# Fitting a minibinder to a DUF1697 protein

The surface this binder covers combines glycine-rich loops, exposed backbone, small hydrophobic patches and several arginines. It belongs to a DUF1697 domain-containing protein from Kordiimonadales, and the 68-residue minibinder meets it with three helices. All structures and binding outcomes here are computed predictions, with no assay behind them.

Target sequence: MTVWIALFRGINVGGNNIVPMKELRTLLEGIGFSGVQTYIQSGNAVFSSSETSAEKIRTLILKSVEEKFGFTTKIMMLQRDELEAAVSANPFPEGEADPKMLHLFFLGARPENTDLAVFDQWKKDSESIALIGDVFYLHAREGIGRSKTAERAERLLAVSATARNWRSSCKILELAQSV

Starting binder: MLEDMTEDEFDAFVLALMRAAGELMRETGSDADYEAIMDAVIGEDPELHARFDRAMEREARRRGRRRR

In silico complex, binder last:
Amino acid sequence: MTVWIALFRGINVGGNNIVPMKELRTLLEGIGFSGVQTYIQSGNAVFSSSETSAEKIRTLILKSVEEKFGFTTKIMMLQRDELEAAVSANPFPEGEADPKMLHLFFLGARPENTDLAVFDQWKKDSESIALIGDVFYLHAREGIGRSKTAERAERLLAVSATARNWRSSCKILELAQSV
Amino acid sequence: MLEDMTEDEFDAFVLALMRAAGELMRETGSDADYEAIMDAVIGEDPELHARFDRAMEREARRRGRRRR
């Protein structure tokens, strides 16, 4: 059995992509996943399965969501160990004291361009960034609100991304460890 | 504040929040601001999680009726 984490992007926004978390949990159980738990309405699901292919799991979930709710969304798949490694590798431990100011961007693929100097024209002096594995870290000491760095991350890294702050990342890991 | 809202007021608040979050995602091209809003409003409060879910269930049912 593998413990999986599905990070949704684009559900429960804009009034068109409504997914009640109880219905999402029921959907995931109906696919055959065990130990299903969710955290907040942005869609952070943890569960176990004997399936080892992230792509197969993502495809099953996307198909089921489209059938039940009538829209297409994006999902970033992680194994528990991958999220644990991302949390452990945090290059900005000073940001843990104010966890809403520290964000992890979970990337859908390995970025081909890892030169972070491309962020120089957008990044504030108050912001610190790092790319470790498939995770882009942003510590925004003045807050994430309308950060040009956050807005440009997908385009400059040329990969899809979904963001979670440090508090959410740690809570999701806690749930995955309880599965 | 949220605790003092009627069911209809809370449902309207949830929809307004979802619309505002959607506008931010569209304008910025990133879900970072949306995630910050959701964490700030709901956080780790299980009762608020459940109340949001019930509001979303009600809205999903309303949309089912409108589509028929």

Each trial makes swaps in the baseline, the best binder so far.

## Trial 1: R to W at position 19, Y to W at position 34

Problem: Do these swaps improve predicted recognition of the target?

Solution: No, predicted recognition worsens. In helix 1, W19 adds packing against target G14 and G15. In helix 2, W34 still meets target V13 but loses tyrosine's contact with S42 and hydrogen bond to the I11 backbone. The missing hydroxyl may matter more than the added surface.

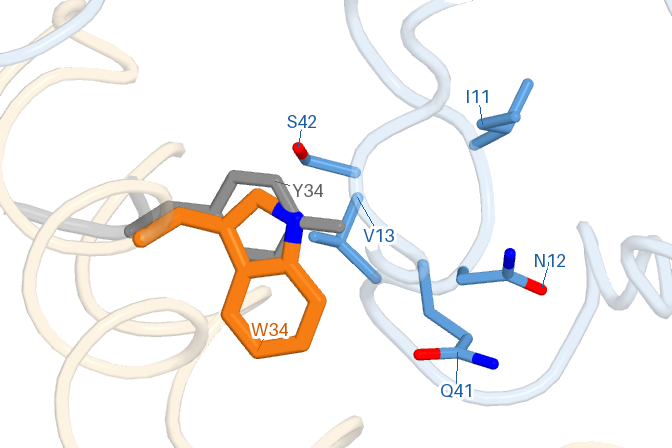
Y to W at position 34, with the old side chain gray, the new orange, and target residues including I11, V13 and S42 blue. In every panel, a dashed line is a polar contact in that particular model; the text follows the consensus of the predictions, so the two can differ.

## Trial 2: A to L at position 32, F to M at position 52

Problem: This variant is predicted to bind better than the baseline. Agree or disagree?

Solution: Disagree; it is predicted to bind worse. In helix 2, L32 stays on target F105 but trades I144 for A150 and A163, while nearby binder residues 27 to 29 lose contacts. Its bulk may displace that segment. In helix 3, M52 meets target Q41 as phenylalanine does.

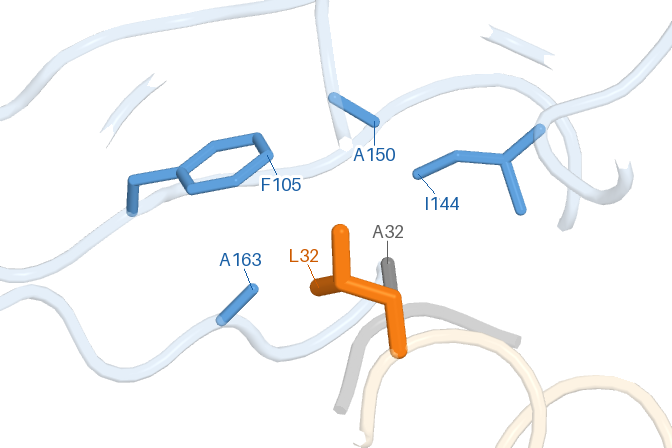
A to L at position 32, with target F105, I144, A150 and A163.

## Trial 3: F to H at position 52, E to D at position 57

Problem: In the model, does this pair tighten or loosen the complex?

Solution: It loosens the modelled complex. Both swaps lie in helix 3. H52 keeps the contact with target Q41, but the shorter D57 leaves target P20 and sits near E23, where the negative charges probably repel.

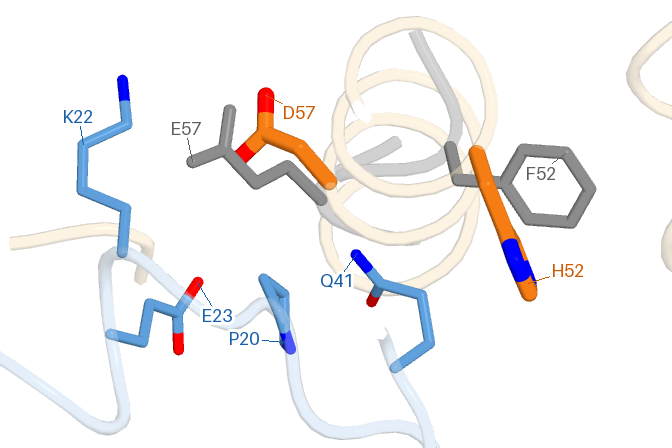
F to H at position 52 and E to D at position 57, with target P20, E23 and Q41.

## Trial 4: M to I at position 25, E to R at position 27

Problem: Tell me whether these swaps leave predicted binding better or worse.

Solution: Worse. In helix 1, branched I25 only grazes target V13, whereas the longer methionine rests against both V13 and R9. Reversing the charge at position 27 removes a salt bridge to target R146. Either loss could contribute.

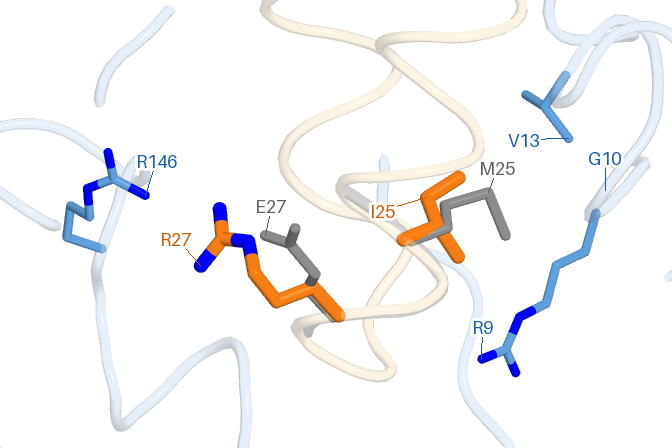
M to I at position 25 and E to R at position 27, with target R9, V13 and R146.

## Trial 5: E to A at position 27, D to N at position 31

Problem: Is predicted binding preserved in this variant?

Solution: No, it is greatly reduced. A27 cannot pair with target R146. In helix 2, neutral N31 keeps its hydrogen bond to the target A163 backbone but loses the bond to T162 and the salt bridge to R164. This basic patch seems to favor an acid.

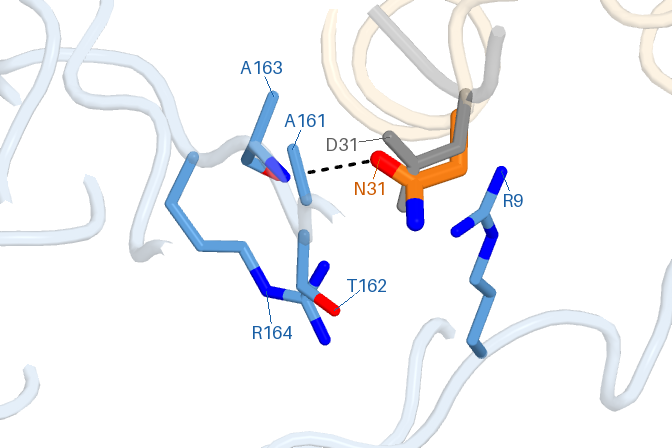
D to N at position 31, with target R9, T162, A163 and R164.

## Trial 6: T to S at position 28, E to R at position 57

Problem: Does this pair confer better recognition in the model?

Solution: No, modelled recognition declines. Lacking threonine's methyl group, S28 in helix 1 hardly reaches target E151. R57 still rests on target P20. Elsewhere, binder D33 loses its bond to the target R146 backbone, and binder F52 leaves target Q41, suggesting a shifted fit.

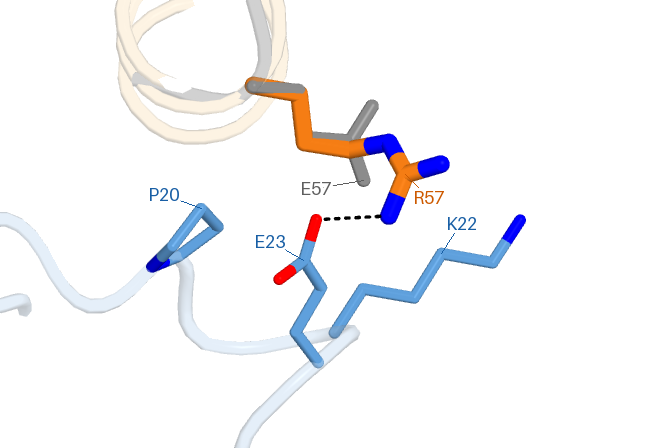
E to R at position 57, with target P20, K22 and E23.

## Trial 7: E to A at position 27, H to D at position 49

Problem: The claim is that this variant beats the baseline in predicted binding. Do you agree?

Solution: Disagree; predicted binding is weaker. A27 again gives up the salt bridge to target R146. In helix 3, D49 hydrogen-bonds to target Q41 but lacks the histidine ring's packing against Y39 and I40. Neither swap's effect is isolated.

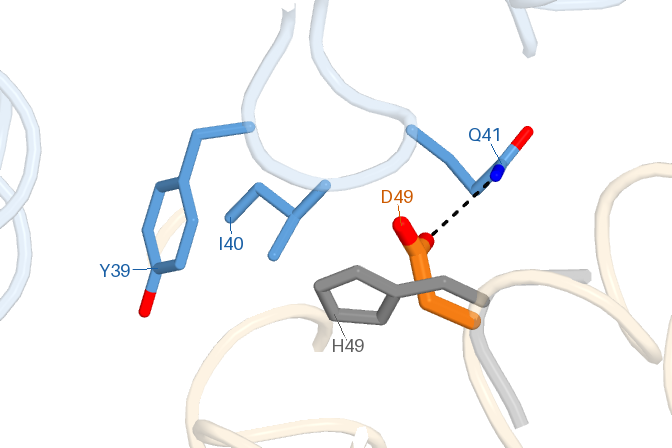
H to D at position 49, with target Y39, I40 and Q41.

## Trial 8: M to L at position 56, A to M at position 60

Problem: Do these swaps tighten or loosen the modelled complex?

Solution: They tighten it. In helix 3, L56 retains contact with target I18, P20 and Q41, though not N12. Where alanine scarcely reaches target P20, M60 lies against P20, E23 and F69, plausibly burying more hydrophobic surface. Both swaps enter the baseline.

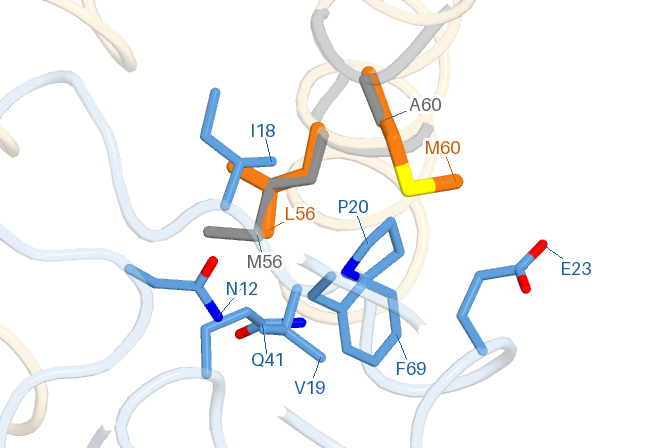
M to L at position 56 and A to M at position 60, with target I18, P20 and F69.

## Trial 9: G to V at position 22, M to Y at position 60

Problem: Is this variant expected to bind better or worse than the baseline?

Solution: Far worse. In helix 1, V22 presses against target V13 and G14. Y60 keeps target P20 and F69, leaves E23 and bonds to the K68 backbone. Meanwhile, binder G29 and D31 rearrange or lose contacts with target R9. Added bulk may shift the binder, but the contacts hardly explain so large a drop.

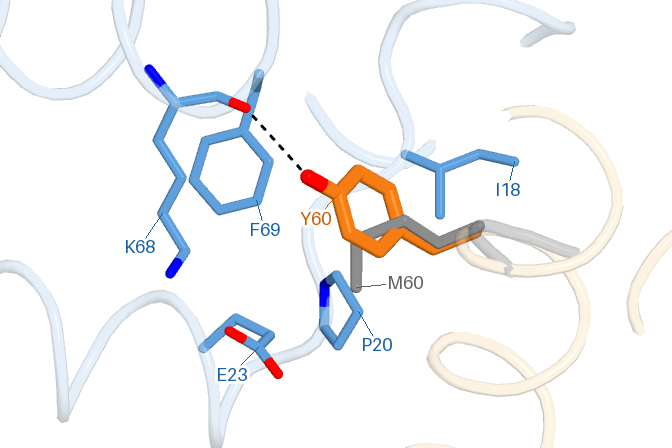
M to Y at position 60, with target P20, K68 and F69.

## Trial 10: T to E at position 28, G to D at position 29

Problem: Does predicted binding hold up after these swaps?

Solution: No, it falls. E28 still touches target E151. In the loop after helix 1, D29 loses glycine's backbone hydrogen bond to target R9 and approaches E154. Charge repulsion and reduced backbone freedom are both plausible costs.

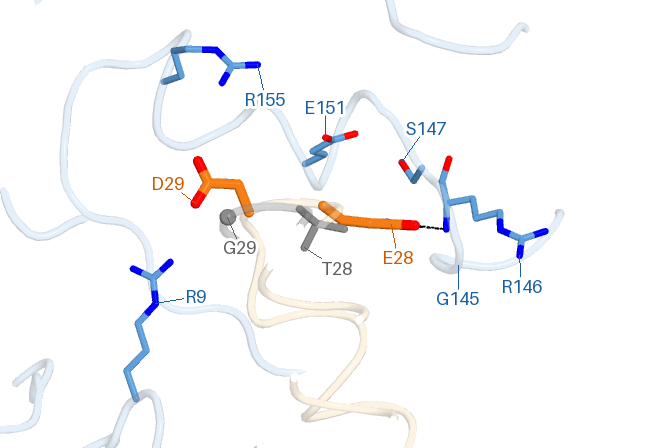
T to E at position 28 and G to D at position 29, with target R9 and E151.

## Trial 11: S to K at position 30, E to K at position 44

Problem: Do these loop swaps improve computed recognition?

Solution: No, it worsens. K30 settles against target A150 and E151, which serine only brushes, but binder residues 27 to 29 lose contacts. K44 puts a positive charge beside target R167, probably an unfavorable pairing.

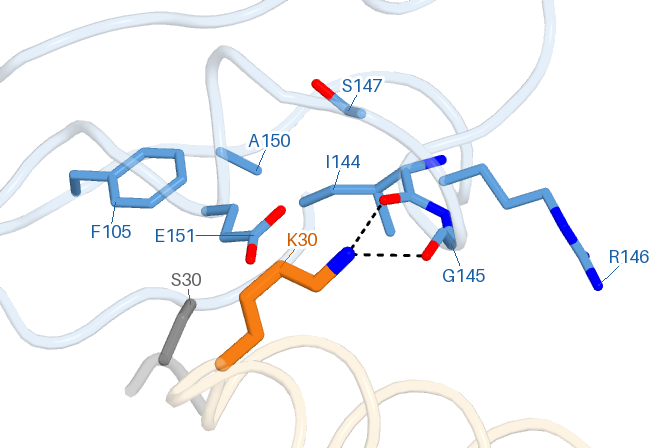
S to K at position 30, with target F105, A150 and E151.

## Trial 12: Y to L at position 34, E to M at position 44

Problem: Agree or disagree: this variant is a better predicted binder than the baseline.

Solution: Disagree; it is a worse one. M44 gains packing against target R167 and K171. L34 keeps only target V13, losing S42 and the hydrogen bonds to the I11 and N12 backbone. As with tryptophan, the absent hydroxyl is a likely cost.

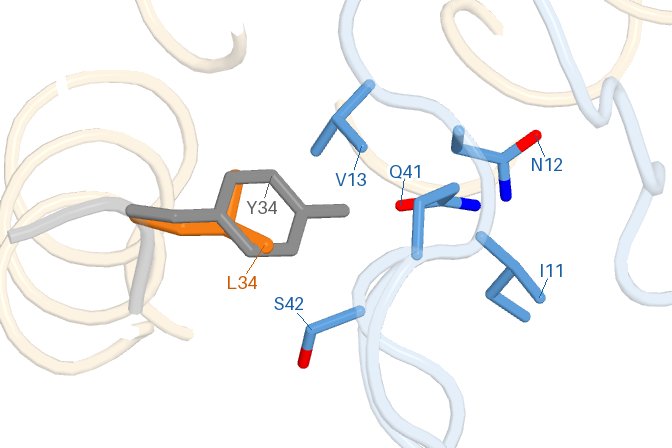
Y to L at position 34, with target I11, N12, V13 and S42.

## Trial 13: T to D at position 28, D to F at position 33

Problem: Does the computed complex tighten or loosen with this pair?

Solution: It loosens. D28 brings a negative charge against target E151. In helix 2, F33 still covers target G145, but its ring cannot replace aspartate's hydrogen bond to the R146 backbone. Both may hurt.

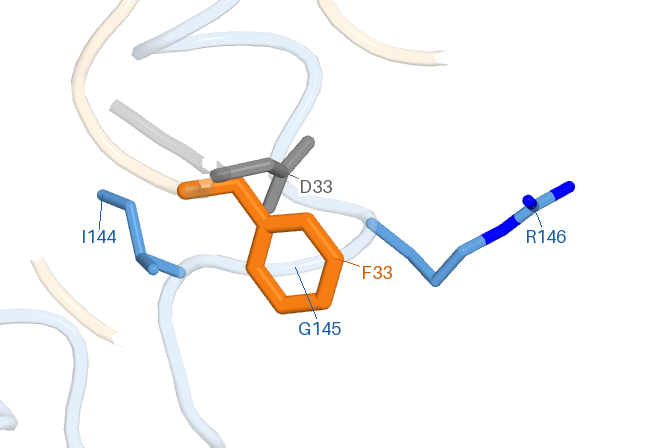
D to F at position 33, with target I144, G145 and R146.

## Trial 14: R to E at position 19, D to I at position 53

Problem: Tell me, is predicted binding better or worse with these swaps?

Solution: Far worse. The variant has no reliable placement, so only the old contacts offer clues. R19 merely skims target G14, whereas D53 in helix 3 hydrogen-bonds to target Q41 and the backbone of M21 and K22. Isoleucine's side chain cannot do that, making it the likelier cause.

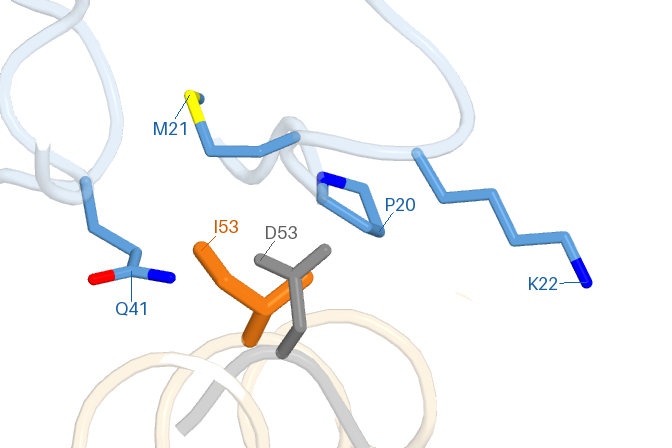
D to I at position 53, laid onto the baseline's pose, with target P20, M21, K22 and Q41.

## Trial 15: M to E at position 25, A to D at position 36

Problem: Does this variant preserve modelled binding?

Solution: It preserves and improves it. E25 exchanges methionine's packing for a salt bridge to target R9. In helix 2, D36 hydrogen-bonds to target H103 and N165, where alanine offers little. These polar pairings apparently outweigh the losses, including binder E27's bridge to target R146. Both swaps join the baseline.

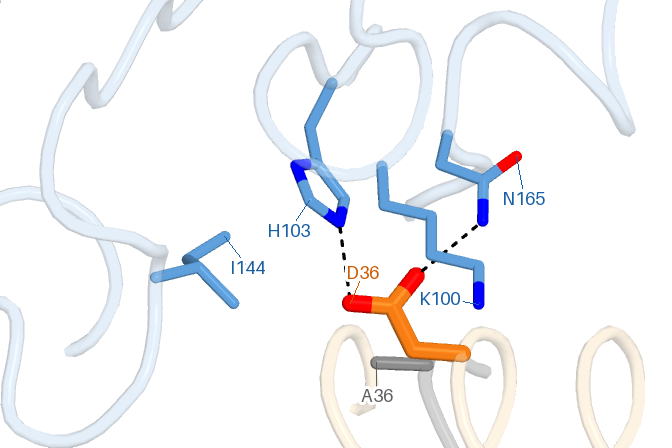
A to D at position 36, with target H103 and N165.

## Trial 16: E to H at position 35, H to D at position 49

Problem: Do these swaps confer improved recognition in the prediction?

Solution: Yes, predicted recognition improves. In helix 2, H35 gives up a salt bridge to target R164 but both touches and hydrogen-bonds to S42 and R164. D49 leaves target M21 and adds a hydrogen bond to Q41. The same swap accompanies a loss in trial 7, so its own contribution is uncertain. Both are carried forward.

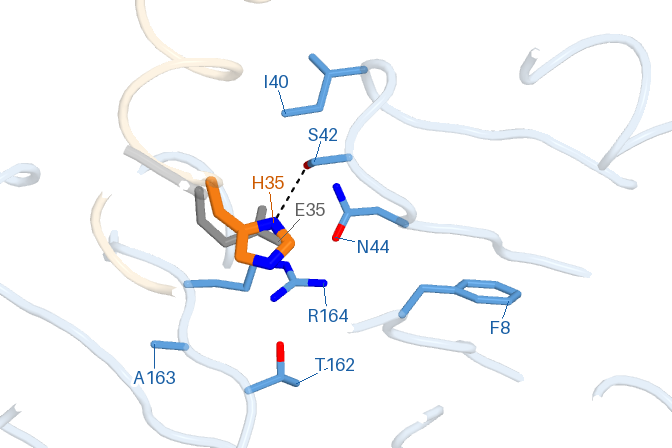
E to H at position 35, with target S42 and R164.

## Trial 17: D to A at position 31, D to Q at position 39

Problem: Suppose I claim that this variant binds better in the model. Do you agree?

Solution: Disagree; modelled binding is worse. A31 loses salt bridges to target R9 and R164 and hydrogen bonds to T162 and A163. Further along helix 2, Q39 keeps bonds to target Y39 and S168 but cannot form the salt bridge to R167. Lost charge pairing is the likely explanation.

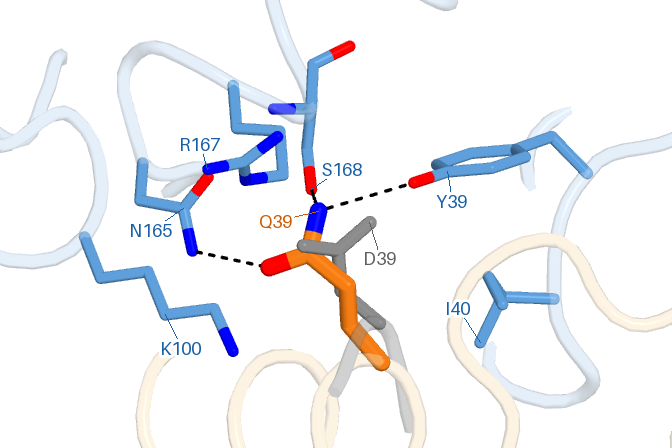
D to Q at position 39, with target Y39, N165, R167 and S168.

## Trial 18: I to V at position 42, E to G at position 44

Problem: In the model, do these swaps tighten or loosen the complex?

Solution: Neither; modelled binding is about equal. In helix 2, the smaller V42 keeps target I40 but leaves Q41. G44 sheds both a salt bridge to target K171 and a like-charge approach to E174, which may offset each other. The baseline stays.

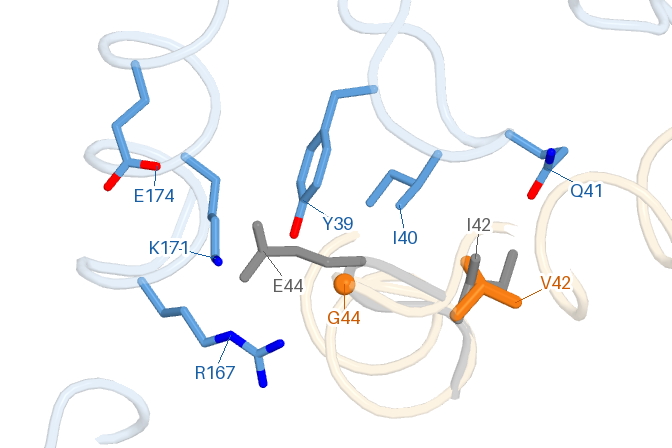
I to V at position 42 and E to G at position 44, with target I40, K171 and E174.

## The resulting design

The best design comes from trial 16, includes the swaps from trials 8 and 15, and is predicted to bind far better than the start, with a confidently modelled interface.

Final binder: MLEDMTEDEFDAFVLALMRAAGELERETGSDADYHDIMDAVIGEDPELDARFDRALEREMRRRGRRRR

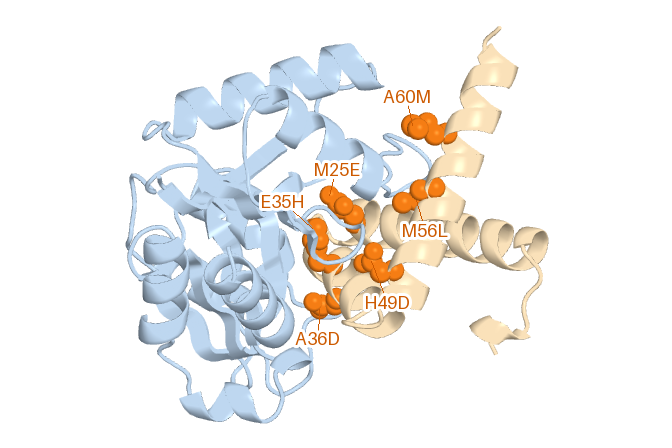
The whole final complex, with the target pale blue, the binder pale orange and side chains that differ from the start as orange spheres.

## What this target wants

Because the swaps come in pairs, preferences at single positions are inferences. The predictions favor acids at binder positions 25, 31 and 39, facing target R9, R164 and R167. They also favor hydrogen-bonding side chains: tyrosine at 34 and aspartate at 53 for exposed target backbone, histidine at 35 for target S42 and R164, and aspartate at 36 for target H103 and N165. Leucine at 56 and methionine at 60 suit the hydrophobic patch of target I18, P20 and F69.

The predictions disfavor new acids close to target E23, E151 or E154, lysine beside target R167, and larger side chains at binder positions 22, 29, 30 and 32. They also argue against replacing the polar groups at binder positions 31, 33, 34 and 53 with hydrophobic ones.